# A minibinder against translationally-controlled tumor protein homolog

The target is translationally-controlled tumor protein homolog from Dikarya.

Target sequence: MIIYNDIFSGDELLSDAYDLKLVDDVIYEADCAMVKVGGDNIDIGANPSAEDGDDDVEDGSEIVNNVVHSFRLQPTGFDKKSFVTYIKAYMKAVKAKLSESDPEAVPVFEKGAQAYVKKVIGSFKDWEFFTGESMDPDAMIIMLNYREDGTTPFVAIWKHGVKAEKI

Starting binder: QRSREEFREELLEIMRALLAYMRILGERHGIDDDFDFDGEFYLDLFEIFAEDGDYDEEEAEDLFELFLEEFEEFLEEVRRQ

Predicted starting complex, target first:
């Protein structure tokens, strides 16, 4: 099993339990699923003052994104300005590490990253953003969107922002 | 007051002119095109905002300010020659 750890925070962000697709040479995209977690409670629970005459009973389970839940990814938010400011700093930090470890990857990362960021900005309202578990503001921001079917969520992580750890 | 579209076009014209100038200076001083590449990125973002129709004047000013910060860093590099 391979875990992908953030090169800056050390947070576990994703694993090879998910099918990864390489996009623009710089992004791993992985399809997610909405899954039910918990739910050993009957007729919940979230509603201690049950309303009269309805049966919108909830069993205490939650519908969650499996990747967000499994890796304890934490919601965060951006506007376009804060995202551009963040991503420029992040790309510079990744480039600095690549310049030391794999200089030939630097041009690949720069070109692909700009291409992918333009796609994110071009549909910015459709994207959700998460930190890793530690909520390190200088580490990777995991990006989430939906496939063209409108129902399949996926996450995007930077290939050059993670280290693969065989466990 | 000028229209939003006129304001955007003025900023775009300025960005394009500064980019052309950066290319000339970079070539003359042997400076890598990192700042020129970053300038093209901001220009592309500006054009994407305009096509989206969700563009507002504050976002345009913010993006232009970020571009100007890159331009100033480039000028400082030129002076270090």
């Amino acid at each position: 099993m391979i875990i992908y750890n953030d090169i800056f925070s050390g947070d576990e962000l994703l694993s090879d339990a998910y099918d990864l697709k390489l996009v623009d040479d710089v992004i791993y995209e992985a399809d997610c699923a909405m899954v039910k977690v918990g739910g050993d409670n009957i007729d919940i629970g979230a509603n201690p003052s049950a309303e009269d005459g309805d049966d919108d009973v909830e069993d205490g389970s939650e519908i969650v994104n499996n990747v967000v839940h499994s890796f304890r990814l934490q919601p965060t938010g951006f506007d376009k300005k804060s995202f551009v400011t963040y991503i420029k700093a992040y790309m510079k930090a990744v480039k600095a590490k690549l310049s030391e470890s794999d200089p030939e990857a630097v041009p690949v990362f720069e070109k692909g990253a700009q291409a992918y960021v333009k796609k994110v900005i071009g549909s910015f309202k459709d994207w959700e953003f998460f930190t890793g578990e530690s909520m390190d503001p200088d580490a990777m921001i995991i990006m989430l969107n939906y496939r063209e079917d409108g129902t399949t969520p996926f996450v995007a992580i930077w290939k050059h922002g993670v280290k693969a750890e065989k466990i | 007051q000028r229209s939003r579209e006129e304001f955007r076009e003025e900023l775009l014209e300025i960005m394009r002119a500064l980019l052309a100038y950066m290319r000339i200076l970079g070539e003359r001083h042997g400076i890598d095109d990192d700042f020129d590449f970053d300038g093209e990125f901001y220009l592309d973002l500006f054009e994407i905002f305009a096509e989206d129709g969700d563009y507002d004047e504050e976002e345009a000013e913010d993006l232009f300010e970020l571009f100007l910060e890159e331009f100033e860093e480039f000028l400082e590099e030129v002076r270090r020659q």

All structures and binding effects described here are predicted by computation, and none has been measured experimentally.

## Helix 3 and the preceding loop

The first step changes binder glutamate 59 to tyrosine, in helix 3, and ranks worse than its parent, the starting design. The ring lies against target Lys80 and Lys81 but cannot replace the glutamate's salt bridge to Lys80. Binder Asp54 also loses its bridge to target Lys125, suggesting that the new packing does not repay the lost charge pairs.

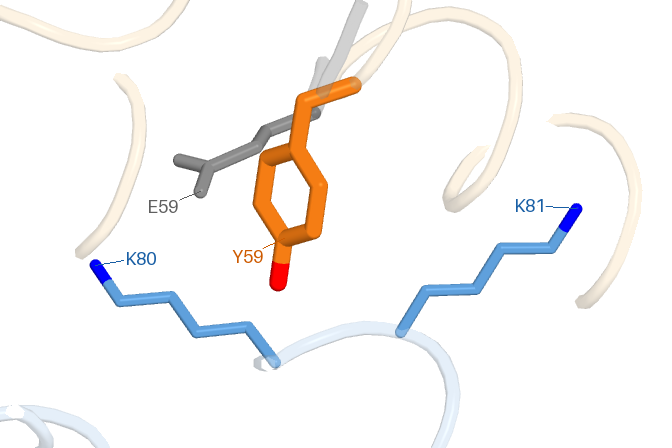
Glutamate 59 to tyrosine beside target Lys80 and Lys81, with the old side chain gray, the new one orange and target residues blue. The close-ups each come from a single predicted structure, whose polar contacts are dashed; the text goes by what most predictions agree on, which may be fewer bonds.

Changing glutamate 65 to aspartate and leucine 66 to lysine is strongly disfavored by the calculation. In the parent, Glu65 grazes target Lys81 and Leu66 rests on target Val84; the variant has no reliable placement. A positive charge may be ill suited to a valine surrounded by lysines, although the two edits cannot be separated.

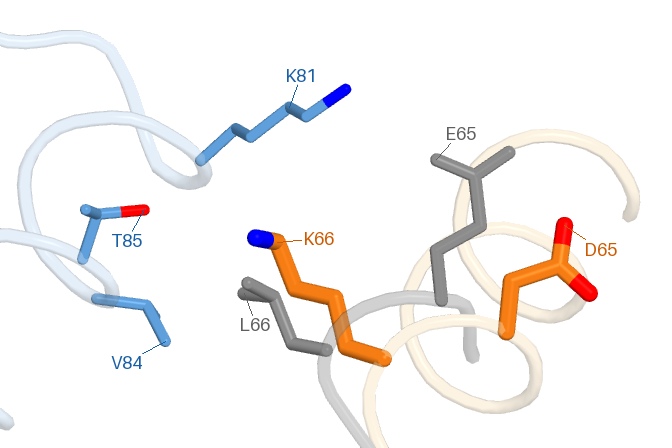
Glutamate 65 to aspartate and leucine 66 to lysine, near target Lys81, Val84 and Thr85.

In the binder's loop, aspartate 54 to leucine comes out behind in the prediction. The salt bridge to target Lys125 disappears and leucine finds no lasting partner, so charge seems more useful here than hydrophobic surface.

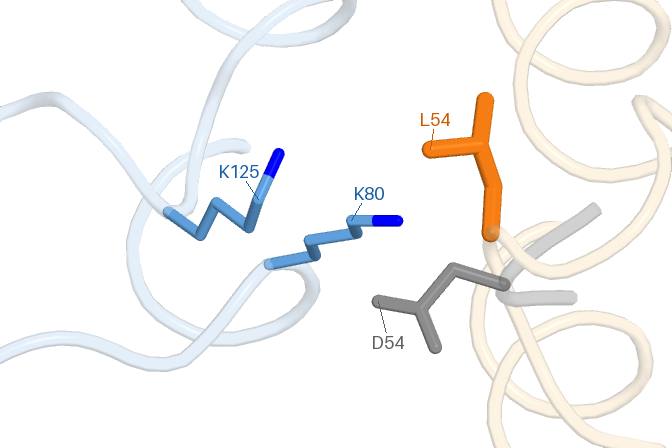
Aspartate 54 to leucine, with target Lys80 and Lys125.

## The face of helix 2

The next step, leucine 45 to tyrosine with isoleucine 48 to glutamate, is predicted to be severely damaging. Both original side chains lie against target Lys118 and Ile121, and Leu45 also reaches target Val84. The variant cannot be placed with confidence. A bulky ring could crowd this patch, and a carboxylate would be costly to bury there.

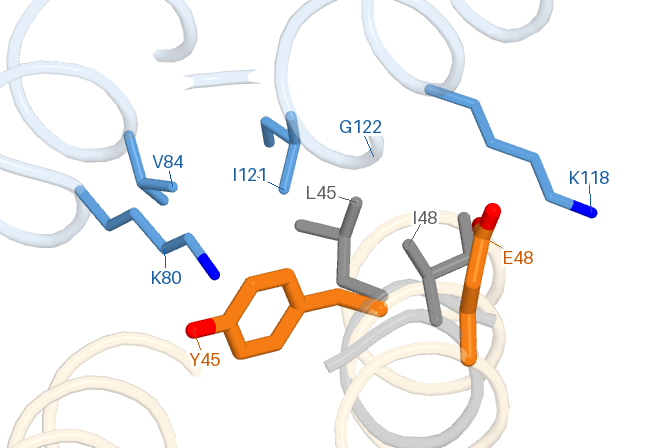
Leucine 45 to tyrosine and isoleucine 48 to glutamate, near target Val84, Lys118 and Ile121.

Phenylalanine 37 to threonine together with phenylalanine 41 to leucine ranks worse. In the parent, Phe37 has no persistent contact, whereas Phe41 spreads over target Gln114, Val117 and Lys118. Loss of the latter ring is the likelier cause, but the variant yields no dependable structure to confirm it.

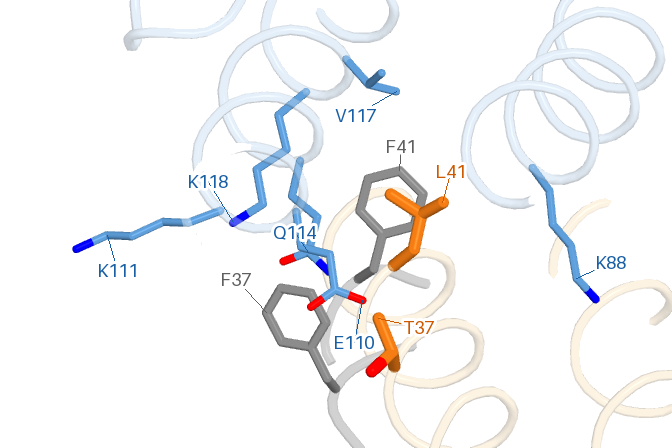
Phenylalanine 37 to threonine and phenylalanine 41 to leucine, near target Gln114, Val117 and Lys118.

Aspartate 34 to threonine with leucine 45 to threonine is predicted to be neutral, and the starting design remains the parent. Position 34 gives up only a glancing contact with target Lys95, while Thr45 keeps target Ile121 alone. Binder Phe41 loses some packing, but binder Tyr42 and Phe49 now reach target Val84, and Phe49 also meets target Phe124. These neighbors may compensate for the smaller side chain.

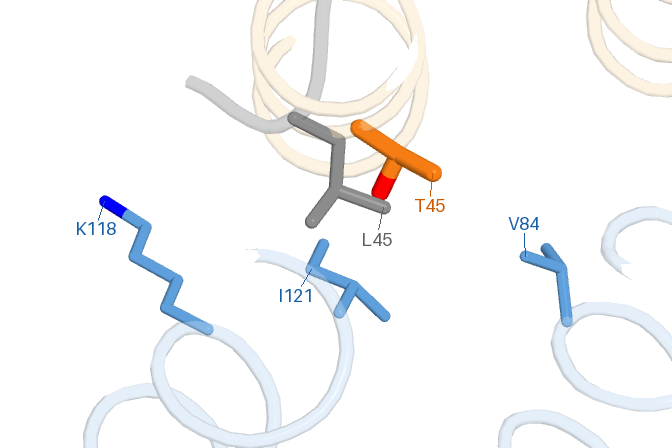
Leucine 45 to threonine, with target Val84, Lys118 and Ile121.

Phenylalanine 49 to isoleucine comes out ahead in the prediction and gives the new parent. Isoleucine preserves the ring's contacts with target Lys80 and Ile121, while binder Glu59 and Leu63 gain packing against target Lys80 and Val84, respectively. The smaller hydrophobic side chain plausibly lets helix 3 settle closer.

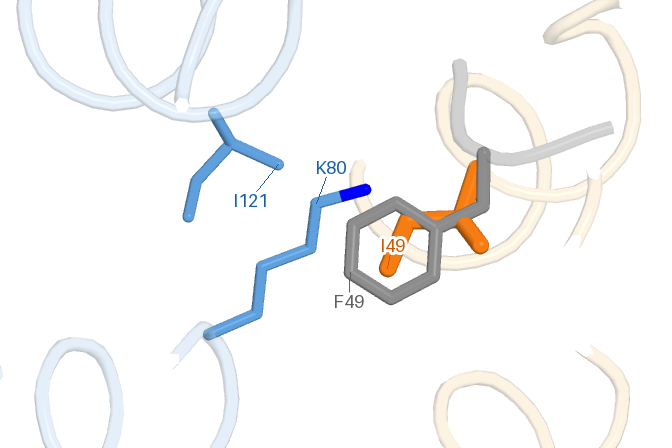
Phenylalanine 49 to isoleucine, with target Lys80 and Ile121.

Combining phenylalanine 41 to leucine with glutamate 70 to isoleucine, in helix 3, is predicted to be highly deleterious. Leu41 only brushes target Gln114 and Val117, and Ile70 replaces a salt bridge to target Lys88 with nonpolar contact. Despite some new packing along helix 2, binder Glu65 loses its bridge to target Lys81 and binder Leu66 leaves target Val84. Either edit could be responsible.

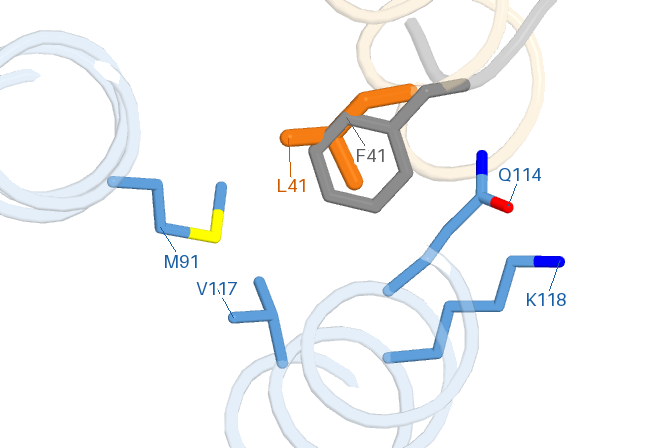
Phenylalanine 41 to leucine, with target Met91, Gln114, Val117 and Lys118.

Aspartate 38 to methionine with isoleucine 48 to valine is favored by the calculation, and both edits are kept. Where Asp38 scarcely reached target Gln114, methionine lies against target Lys88, whose hydrocarbon stem can suit a flexible nonpolar partner. Val48 retains target Lys118 and Ile121. Binder Phe41 trades target Lys118 for Ile87 and Met91, and binder Asp44 gains a hydrogen bond to target Gln114. Each edit's share is unknown.

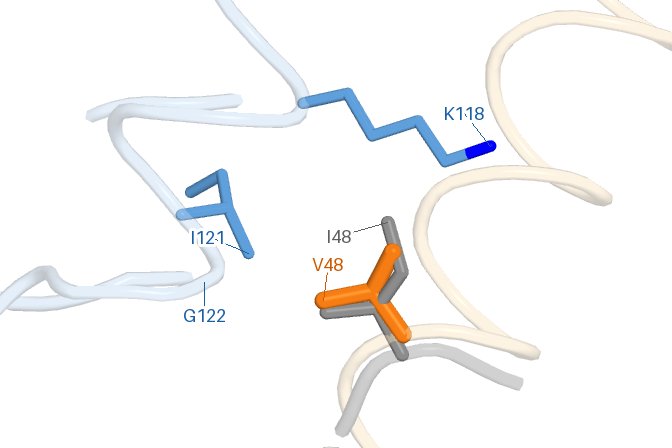
Isoleucine 48 to valine, with target Lys118, Ile121 and Gly122.

Leucine 45 to valine with valine 48 to leucine ranks far worse. Position 45 withdraws from target Val84, Val117 and Lys118, keeping only Ile121, while Leu48 adds target Gly122. Binder Phe37 and Phe41 both lose target Met91. Since the similarly small threonine was tolerated at 45 in an earlier parent, the combination or its setting may matter more than size alone.

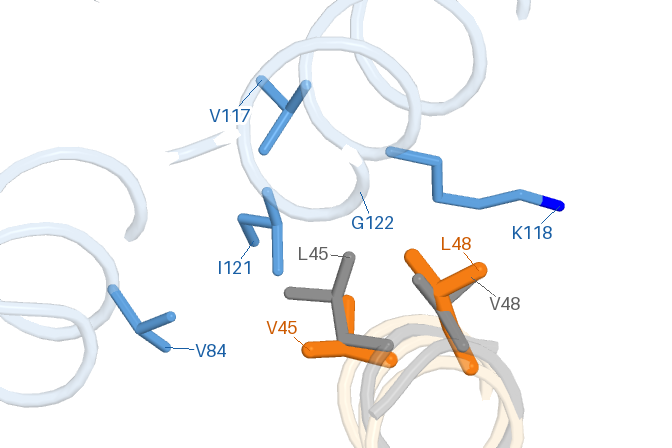
Leucine 45 to valine and valine 48 to leucine, near target Val84, Lys118, Ile121 and Gly122.

## Across helices 2 and 3

In helix 3, aspartate 62 to glutamate with glutamate 70 to asparagine falls far behind in the prediction. The parent's acids pair with target Lys81 and Lys88, respectively, and the variant finds no convincing binding mode. Lengthening one acid and neutralizing the other may disturb both bridges.

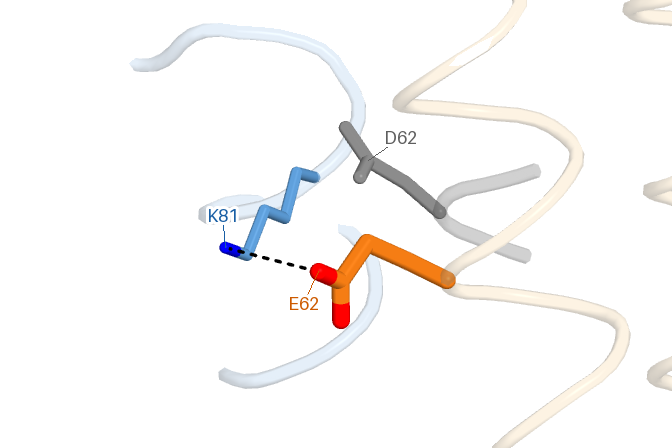
Aspartate 62 to glutamate, with target Lys81.

A step that changes phenylalanine 41 to lysine and leucine 63 to arginine is heavily disfavored by the calculation. The parent's Phe41 sits among target Ile87, Met91, Gln114 and Val117, and its Leu63 covers target Val84. The variant's position is uncertain, but putting positive charges into largely nonpolar contacts on a lysine-rich surface is a likely liability.

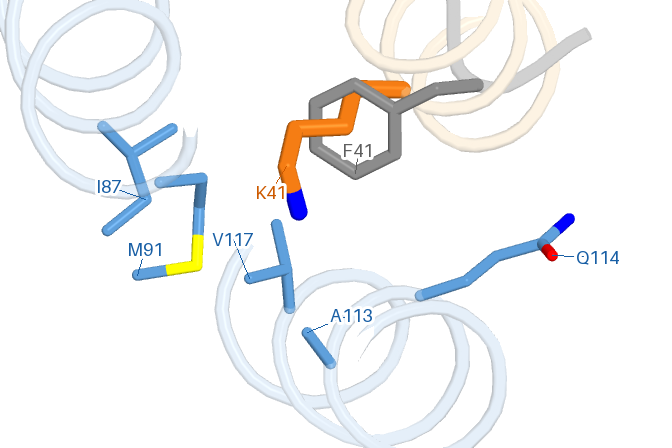
Phenylalanine 41 to lysine, near target Ile87, Met91, Gln114 and Val117.

Glutamate 40 to alanine with leucine 63 to serine is predicted to be very damaging. Position 40 skims target Gln114 before and after, whereas Ser63 loses the leucine's contact with target Val84. Binder Leu45 also leaves target Lys118, though binder Tyr42 gains target Lys88. The small polar residue at 63 is the more plausible cause.

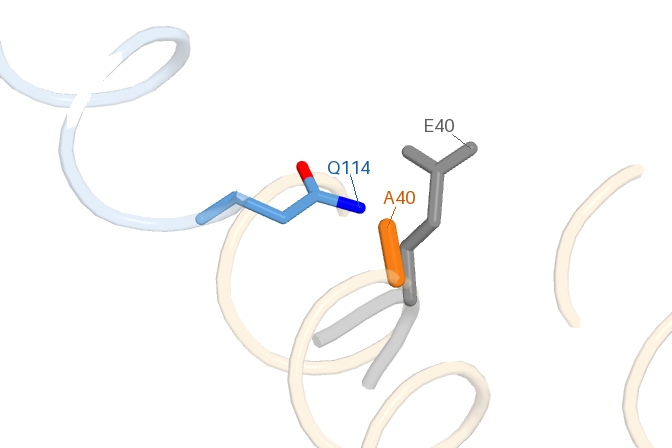
Glutamate 40 to alanine, with target Gln114.

Phenylalanine 37 to lysine with alanine 60 to leucine is predicted to be beneficial, and the pair is carried forward. Phe37 lay against target Met91, Glu110 and Gln114; Lys37 instead forms a salt bridge with Glu110, an acid on this mostly basic surface. The bridge may outweigh the loss of binder Phe41's contacts with target Ile87 and Met91, and of binder Asp44's hydrogen bond. Neither residue at 60 steadily touches the target, but an indirect contribution remains possible.

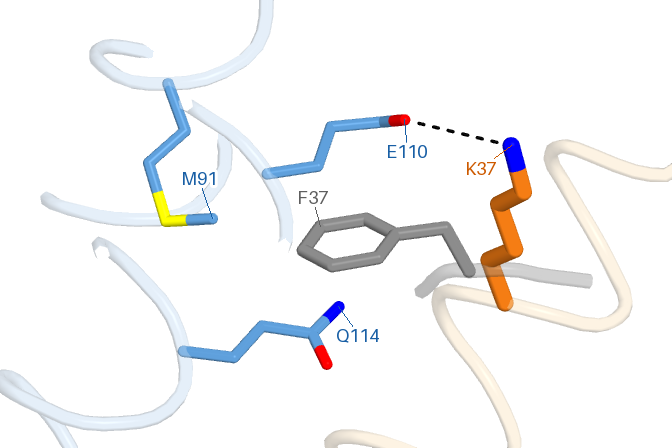
Phenylalanine 37 to lysine, with target Met91, Glu110 and Gln114.

## Helix 1

Glutamate 9 to aspartate ranks about level with the parent and is not retained. Neither acid has a lasting target contact, consistent with a conservative edit away from the interface.

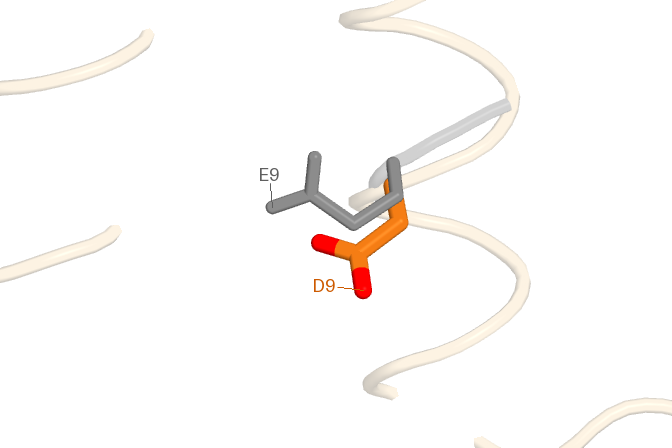
Glutamate 9 to aspartate, with no target residue near enough to draw.

## Around target Val84

Aspartate 36 to valine with leucine 63 to methionine is predicted to be advantageous, and both enter the parent. Position 36, in helix 2, has no steady contact in either form. Leu63 had by now lost its regular contact with target Val84, and Met63 restores it. Methionine's longer, flexible chain may explain the gain, though removing the acid at 36 could also contribute.

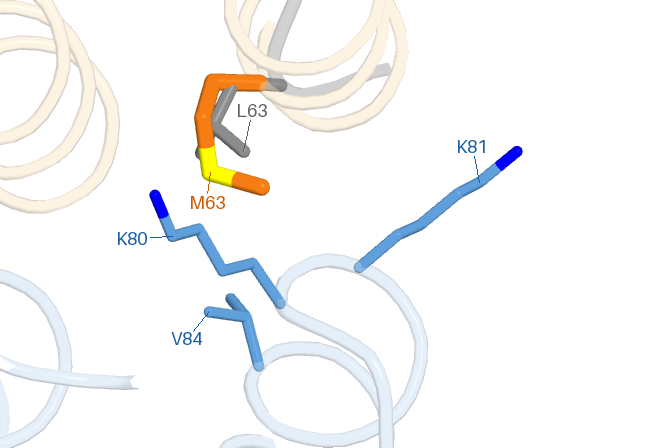
Leucine 63 to methionine, with target Lys80, Lys81 and Val84.

With aspartate 34 to tyrosine and leucine 66 to asparagine, the design ranks far worse. Tyr34 removes a close approach of like charges with target Glu110 but sacrifices a salt bridge to target Lys95. Asn66 hardly reaches target Val84, which binder Tyr42 and Leu45 also release. Binder Glu69 gains a bridge to target Lys88 as binder Glu65 loses one to Lys81. Uncovering Val84 is probably part of the penalty.

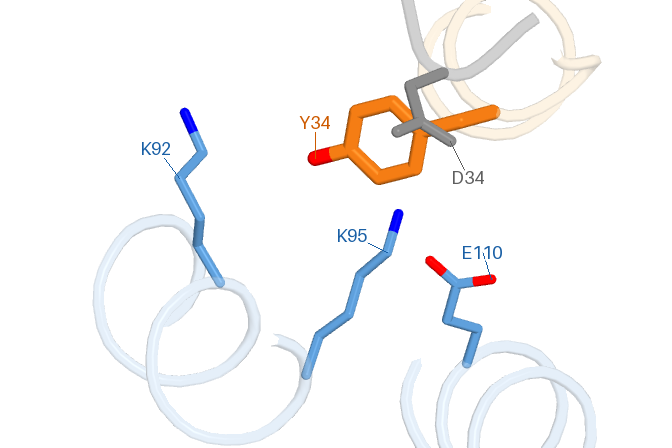
Aspartate 34 to tyrosine, with target Lys92, Lys95 and Glu110.

Leucine 43 to isoleucine with leucine 45 to isoleucine is predicted to be tolerated, without gain, so the parent stands. Position 43 stays out of steady contact. Ile45 keeps target Lys118 and Ile121 but loses Val84, while binder Met63 adds target Lys81, changes that may roughly cancel.

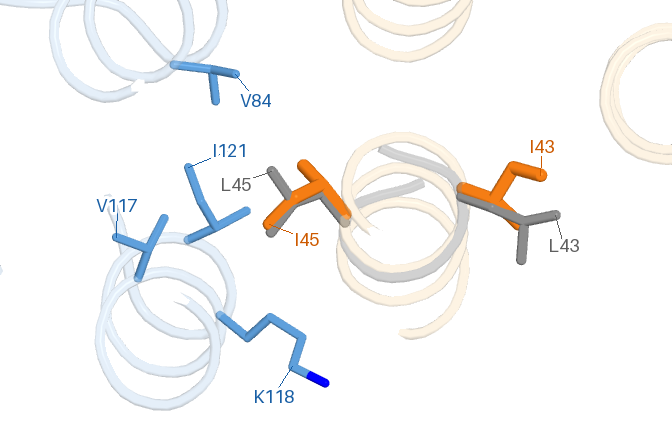
Leucines 43 and 45 to isoleucine, near target Val84, Val117, Lys118 and Ile121.

## The whole interface

The best design ranks far better than the start and has a confidently predicted interface. It carries Val36, Lys37, Met38, Val48, Ile49, Leu60 and Met63.

Final binder: QRSREEFREELLEIMRALLAYMRILGERHGIDDDFVKMGEFYLDLFEVIAEDGDYDEEELEDMFELFLEEFEEFLEEVRRQ

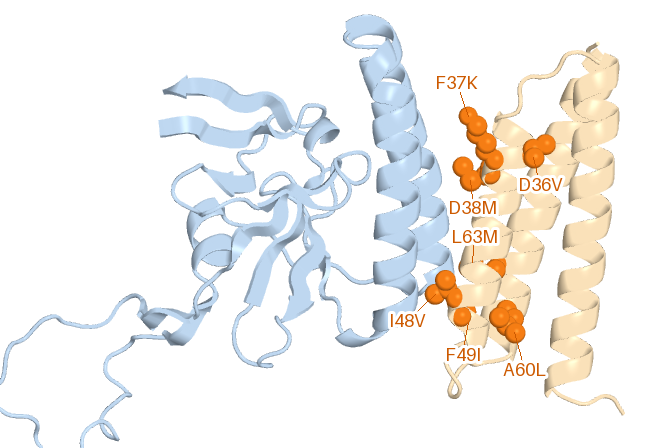
The final complex, with the target pale blue, the binder pale orange and side chains that differ from the start as orange spheres.

The predictions favor a nonpolar center built from two helices. On helix 2, Phe41 covers target Gln114 and Val117, Met38 meets target Lys88, and aliphatic residues at 45, 48 and 49 gather around target Ile121. Isoleucine is preferred to phenylalanine at 49, the only gain traced to a single edit. Binder Tyr42, Leu45, Met63 and Leu66 enclose target Val84.

Around this center, the calculation favors complementary charges. Binder Asp34, Asp44, Glu59 and Glu65 pair with target Lys95, Lys118, Lys80 and Lys81, respectively, and binder Glu70 and Glu73 share target Lys88. Binder Lys37 answers target Glu110.

The predictions argue against trading the acids at binder positions 54 and 59 for uncharged bulk. Paired edits also caution against neutralizing 70, removing the ring at 41, or placing polar or positive residues at 63 and 66. Position 45 accepts threonine or isoleucine in the settings tried, but both joint changes to 45 and 48 are strongly disfavored.